Substitutions in a minibinder against 6,7-dimethyl-8-ribityllumazine synthase

The target was 6,7-dimethyl-8-ribityllumazine synthase from Rikenellaceae.

Target sequence: MGELRIGIVMVKEQMSFAQRHLSATTESLKALGCAESDIKIISSPTVLNVPLTTQFFAEYTEVDAVIVLVEPSQSREYETMLYGITRLQMTWNMPVLVGDCTAAEQAVEMVRTQSEMEAAAPDYVNTDHKSVN

Starting binder sequence: SDEEEDRRYVEILKEAFRDVQAASPGERDAKIAEAKMVAIGIQKEREASRRALKLVMPIISLLPLNASEEQIDAIAREIVERLR

This is the structural model for those sequences.
């Protein structure tokens, strides 16, 4: 279990939602062992900019996961953003949790799951230690 | 020894890439996941940075399906170099 480094994306056009959930999210992360200095926060101007803003964490930082604080809706913009997030996770192999303050626990679970799955990775490159099968 | 190890990593990664290119559409995501596991294994054995690993993931995810053997070789060598 290494250090937990988390990015948080807020949406400027939804600042009341973001402010309501940011404190609970950061407190949950701290309770789960994430140091305050390991939490990075960035604002996205709009919902449609959320996928690129999230990708900045993958490109420019060492975060293990990203939490996106965005108000759920049935708008086309929201669904387009979710599609972008789904593709981004797979492309960069980086968990992204969309939601509210419960996303902190989900982010930790995804990081742990990813770490457990990756424990087998040396078997893919180390034939000297493989079992006969 | 380091040069021999790099050649071994390159060959393993190239084989994983050939498997991606040969995969049917229904198998392709699984073969991409296997190629990613190769890169993760290299990163763990070399103790390369996690950022270096993250930056090579899109290269693997977006591997051109019609890449020539020469292109596959170049891509694999670049990834191994980035994971030093």
């Amino acid at each position: 279990m290494g250090e937990l480094r988390i990015g948080i994306v807020m949406v400027k056009e939804q600042m009341s939602f973001a402010q309501r959930h940011l404190s609970a999210t950061t407190e949950s992360l701290k309770a789960l062992g994430c140091a305050e200095s390991d939490i990075k926060i960035i604002s996205s101007p709009t919902v449609l900019n959320v996928p690129l803003t999230t990708q900045f964490f993958a490109e420019y930082t060492e975060v293990d996961a990203v939490i996106v604080l965005v108000e759920p809706s049935q708008s086309r913009e929201y669904e387009t953003m979710l599609y972008g997030i789904t593709r981004l996770q797979m492309t960069w192999n980086m968990p992204v949790l969309v939601g509210d303050c419960t996303a902190a626990e989900q982010a930790v679970e995804m990081v742990r799951t990813q770490s457990e799955m990756e424990a087998a990775a040396p078997d893919y490159v180390n034939t000297d230690h493989k079992s006969v099968n | 020894s380091d040069e021999e190890e790099d050649r071994r990593y390159v060959e393993i990664l190239k084989e994983a890439f050939r498997d991606v290119q040969a995969a049917s559409p229904g198998e392709r995501d699984a073969k991409i996941a296997e190629a990613k596991m190769v890169a993760i294994g290299i990163q763990k054995e070399r103790e390369a940075s996690r950022r270096a690993l993250k930056l090579v993931m899109p290269i693997i995810s977006l591997l051109p399906l019609n890449a020539s053997e020469e292109q596959i070789d170049a891509i694999a060598r670049e990834i191994v170099e980035r994971l030093r």

All structures and binding effects here are computed estimates, presumably reasonable, and none was measured.

(1) I12F/R50M weakened predicted binding relative to the starting design, the initial reference. In binder helix 1, I12 had packed on target V125, and phenylalanine also reached T127. In helix 3, R50 had formed a salt bridge with target D64, whereas methionine only grazed that area. Binder R8 also lost its hydrogen bond to the target V125 backbone. The lost polar contacts may have outweighed the added packing.

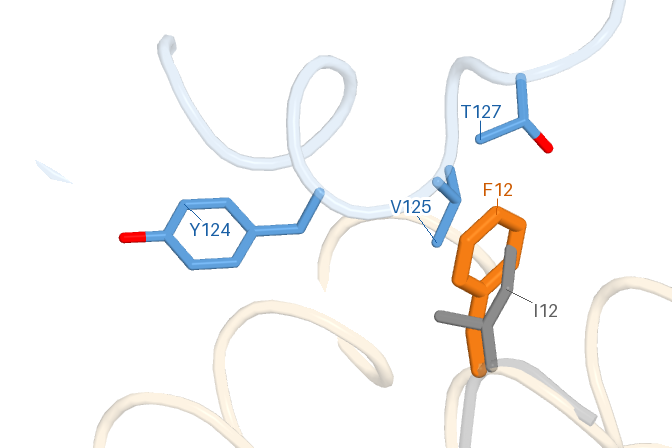
I12F beside target Y124, V125 and T127, with the old side chain gray, the new one orange and target residues blue. Only one of the repeated predictions is pictured each time, with dashes for its possible hydrogen bonds; the text follows the consensus of the predictions, so the two can differ.

(2) With K36Y/E45G, predicted binding was much weaker, and the binder could not be placed reliably. In helix 2, K36 had hydrogen-bonded to target N93 and the M90 backbone, while E45 had rested on target V125. Tyrosine may not reproduce lysine's flexible reach, and glycine offers no side chain for packing.

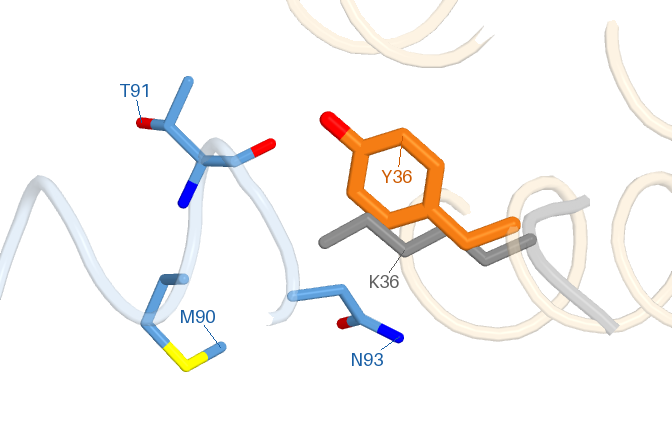
K36Y near target M90, T91 and N93, with the variant overlaid on the reference pose.

(3) R8E/R50H made predicted binding much weaker. Binder R8 had donated a hydrogen bond to the target V125 backbone, but glutamate, an acceptor, held no steady contact. Histidine merely brushed target D64 and E118, without the salt bridge. Helix 2 also lost packing on target A120, A121 and Y124. Either substitution could have been responsible.

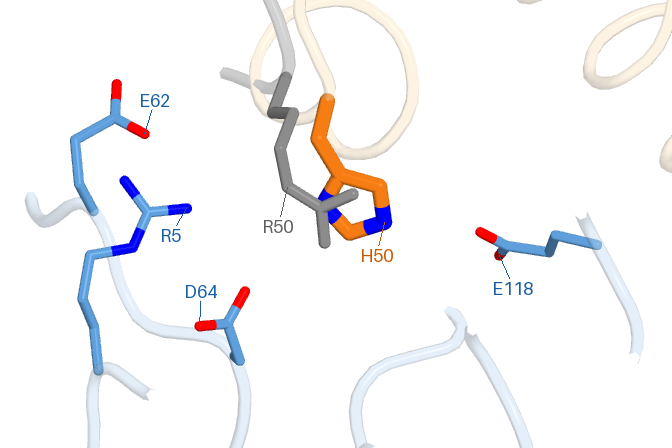
R50H with target R5, E62, D64 and E118.

(4) Predicted binding fell sharply with M57I/P58G, leaving no dependable pose. In binder helix 3, M57 had lain against target W92 and N93, and P58 against T91 and W92. A shorter, branched isoleucine and a flexible glycine probably covered this tryptophan patch less well.

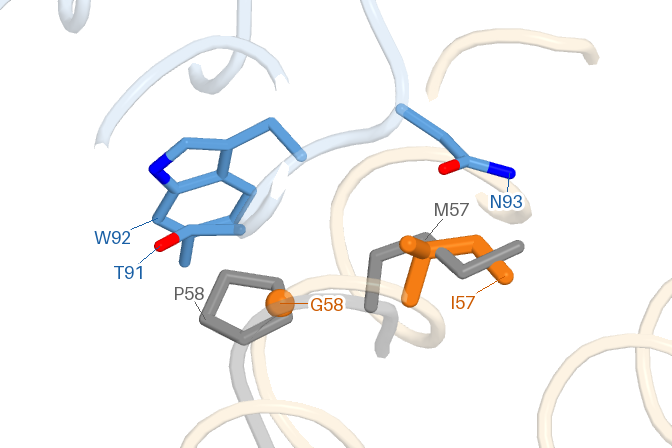
M57I and P58G beside target T91, W92 and N93.

(5) E34N/K44P gave much weaker predicted binding and an uncertain placement. Binder E34 had packed on target Y124, and K44 along target E118, A121 and P122. Both replacements shortened the side chain, and proline may also have distorted helix 2.

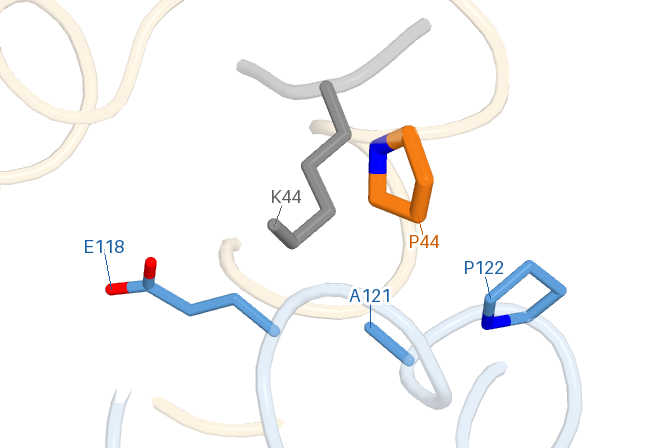
K44P near target E118, A121 and P122.

(6) For I40R/R50H, predicted binding was far weaker, with no reliable pose. I40 in binder helix 2 had packed on target E118 and A121, a contact that may suit a compact nonpolar group better than arginine. Histidine again replaced the arginine that paired with target D64, so I40R could not be judged separately.

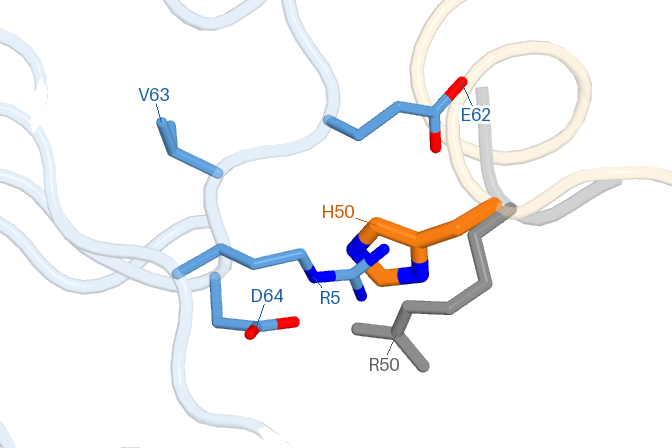
R50H with target R5, E62, V63 and D64.

(7) V38Y led to weaker predicted binding. Tyrosine packed on target Y124 and V125 as valine had, and binder L62 gained contact with target T91. However, its helix 2 neighbors E34, M37 and K44 lost packing on target Y124, A120 and A121, respectively. The larger ring may have nudged the helix out of its close fit.

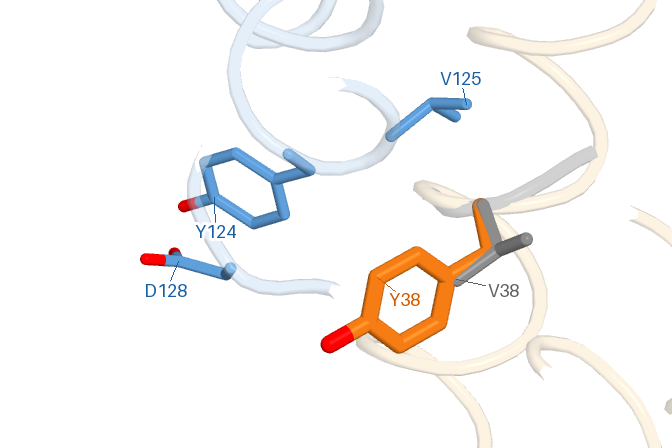
V38Y beside target Y124, V125 and D128.

(8) S61I left predicted binding much weaker and the pose unresolved. This serine in binder helix 3 had sat against target T91 and hydrogen-bonded to the backbone of M90 and T91. Isoleucine adds bulk and lacks a hydroxyl, suggesting that the site favors a small hydrogen-bond donor.

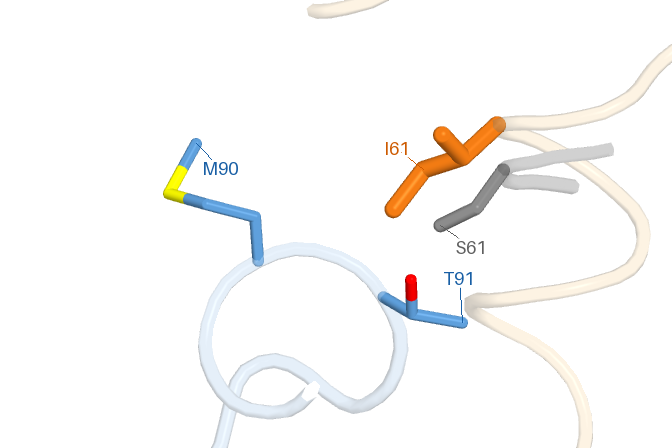
S61I next to target M90 and T91.

(9) K54Y strengthened predicted binding and became the reference. The lysine in helix 3 had packed on target A58 and hydrogen-bonded to the V63 backbone. Tyrosine kept both contacts, added packing on target V63, N93 and M94, and hydrogen-bonded to the D64 backbone. Its ring probably filled the site better while its hydroxyl preserved the polar anchor.

Nearby, binder S49 gained a hydrogen bond to target E62, and binder R50 now paired with target E118. Binder K44 traded packing on target E118 and A121 for backbone hydrogen bonding, and binder E34 left target Y124.

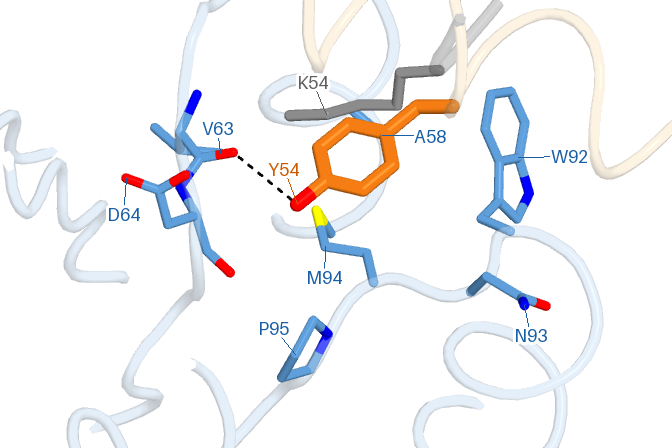
K54Y among target A58, V63, D64, W92, N93, M94 and P95.

(10) Against the K54Y reference, Y9E/S61D greatly weakened predicted binding. Y9 in binder helix 1 had packed on target V125, where glutamate made no lasting contact. Aspartate at 61 scarcely reached target T91 and, unlike serine, could not donate a hydrogen bond to its backbone. Binder K36 also lost its hold on target N93.

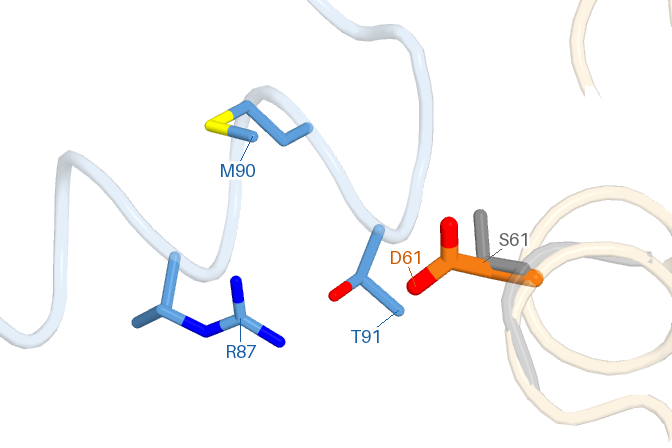
S61D near target R87, M90 and T91.

(11) K44L alone made predicted binding much weaker, and no trustworthy pose emerged. In the reference, binder K44 hydrogen-bonded to the backbone of target E118 and A119. Leucine is shorter and has no amine, so length and a polar tip both plausibly mattered here.

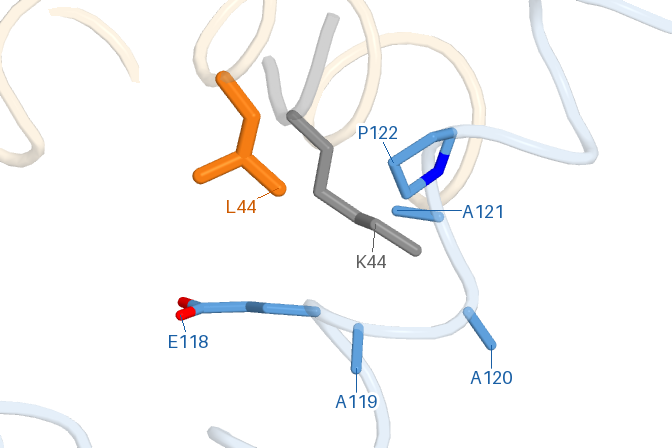
K44L alongside target E118, A119, A120, A121 and P122.

(12) Predicted binding was far weaker with L53Y/M57R, and the placement was uncertain. Binder L53 had only skimmed target E118, while M57 had packed on target W92 and N93. Tyrosine may have crowded the interface, or arginine may have fitted the methionine's site poorly.

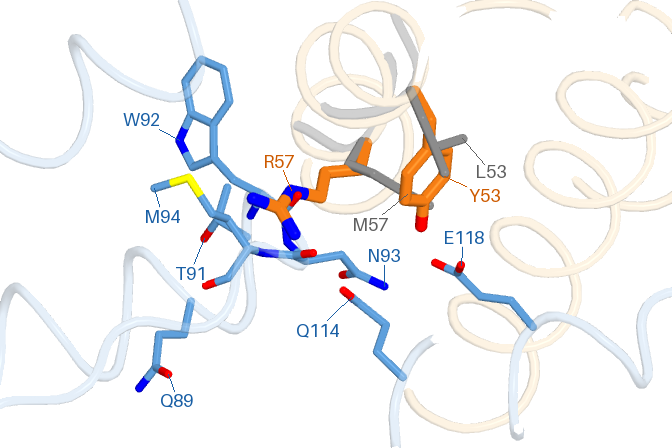
L53Y and M57R near target Q89, T91, W92, N93, M94, Q114 and E118, overlaid on the reference pose.

(13) R50P sharply weakened predicted binding, leaving no credible pose. Proline removed the charge behind the binder's salt bridge to target E118. It may also have altered the backbone near the start of helix 3.

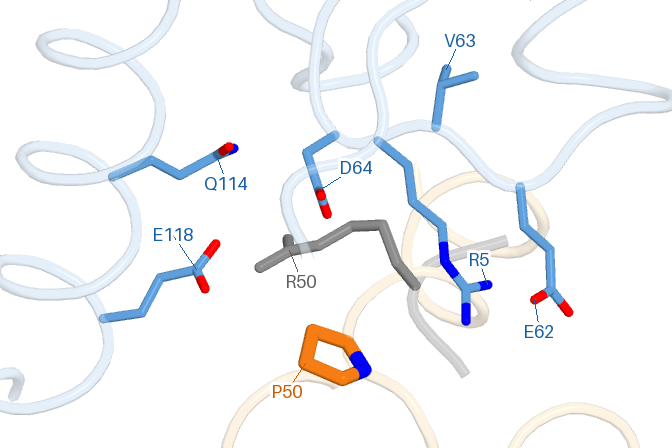
R50P with target R5, E62, V63, D64, Q114 and E118.

(14) K44L/E45D produced much weaker predicted binding and no settled pose. Binder E45 had packed along target D123, Y124 and V125 and hydrogen-bonded to the backbone of the latter two, despite sharing D123's negative charge. Aspartate kept that charge with less reach. Since K44L had already caused a large loss alone, the effect of E45D remained unclear.

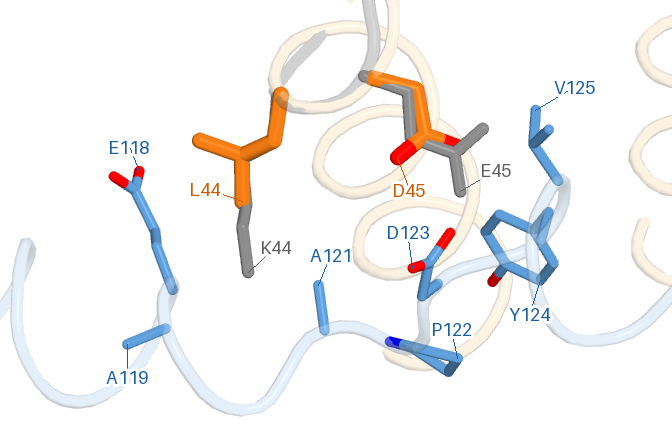
K44L and E45D near target E118, A119, A121, P122, D123, Y124 and V125, overlaid on the reference pose.

(15) With R50Y, predicted binding was much weaker and the binder's position doubtful. Tyrosine offered bulk and a hydroxyl, but could not replace arginine's salt bridge to target E118.

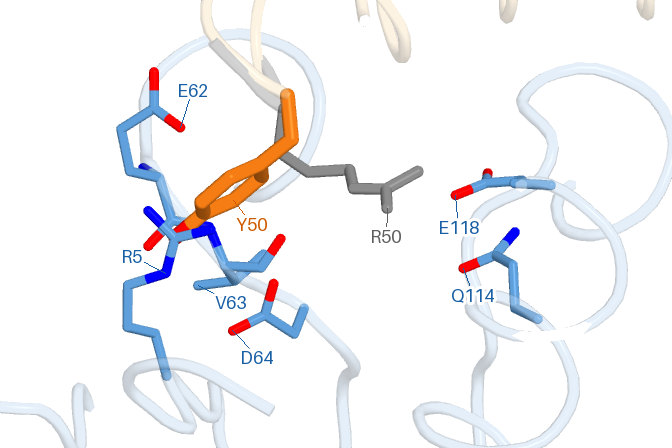
R50Y near target R5, E62, V63, D64, Q114 and E118, overlaid on the reference pose.

(16) R50N gave far weaker predicted binding, without a reliable pose. Asparagine is polar and can hydrogen-bond, but is short and neutral. Together with the other substitutions here, this suggested that the acidic surface around target E118 favors a long, positively charged side chain.

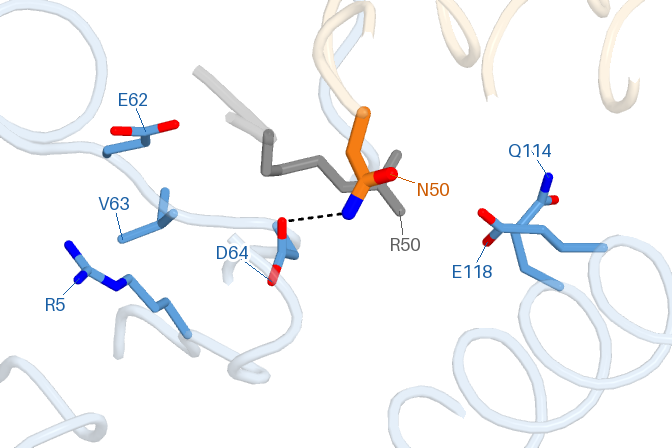
R50N with target R5, E62, V63, D64, Q114 and E118.

(17) Predicted binding became stronger with E5D/E45F, which was carried forward. Binder E5 had only grazed target V125, and aspartate made no steady contact. Phenylalanine at 45 gave up glutamate's backbone hydrogen bonds, but packed on target P122 and V125 and removed the like charge beside D123. Binder E34 regained target Y124, and binder K44 resumed packing on target E118 and A121. E45F seemed the likelier cause, although neither substitution was tested alone.

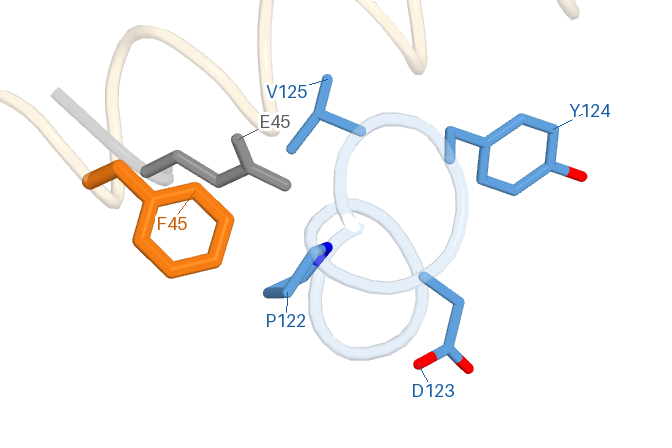
E45F beside target P122, D123, Y124 and V125.

The best design overall was E5D/E45F/K54Y, with much stronger predicted binding than the start and a confidently modelled interface.

Final binder sequence: SDEEDDRRYVEILKEAFRDVQAASPGERDAKIAEAKMVAIGIQKFREASRRALYLVMPIISLLPLNASEEQIDAIAREIVERLR

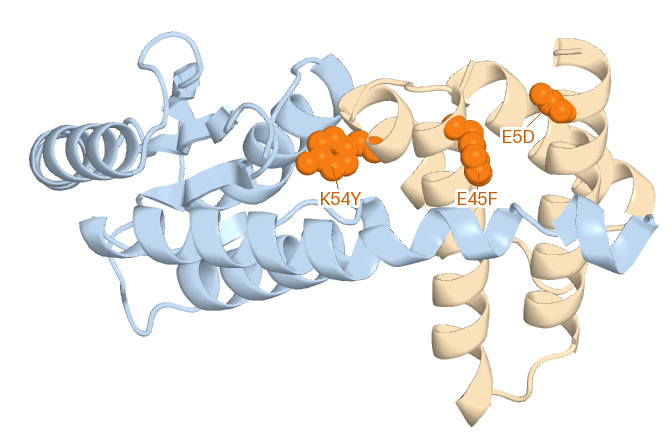
The final complex, with the target pale blue, the binder pale orange and side chains that differ from the start shown as orange spheres.

The predictions favored a binder covering two regions of the target. Around target A58, V63 and M90 to M94, they favored tyrosine at binder position 54, combining ring packing with a backbone hydrogen bond, and a small donor such as serine at 61. The best design also kept binder M57 and P58 against target W92, and binder K36 bonded to target M90 and N93.

Along target E118 to V125, the predictions favored arginine at binder position 50 for a salt bridge, lysine at 44, valine over tyrosine at 38, and probably phenylalanine at 45. Binder Y9, I12, M37 and I40 supplied further packing and R8 a backbone hydrogen bond, though none was changed in isolation.

The clearest things to avoid were removing the positive charge at binder position 44 or 50 and adding bulk at 38 or 61. Glycine or proline substitutions at contact positions, and acidic replacements at 8, 9 or 61, also accompanied much weaker predicted binding, mostly in paired changes.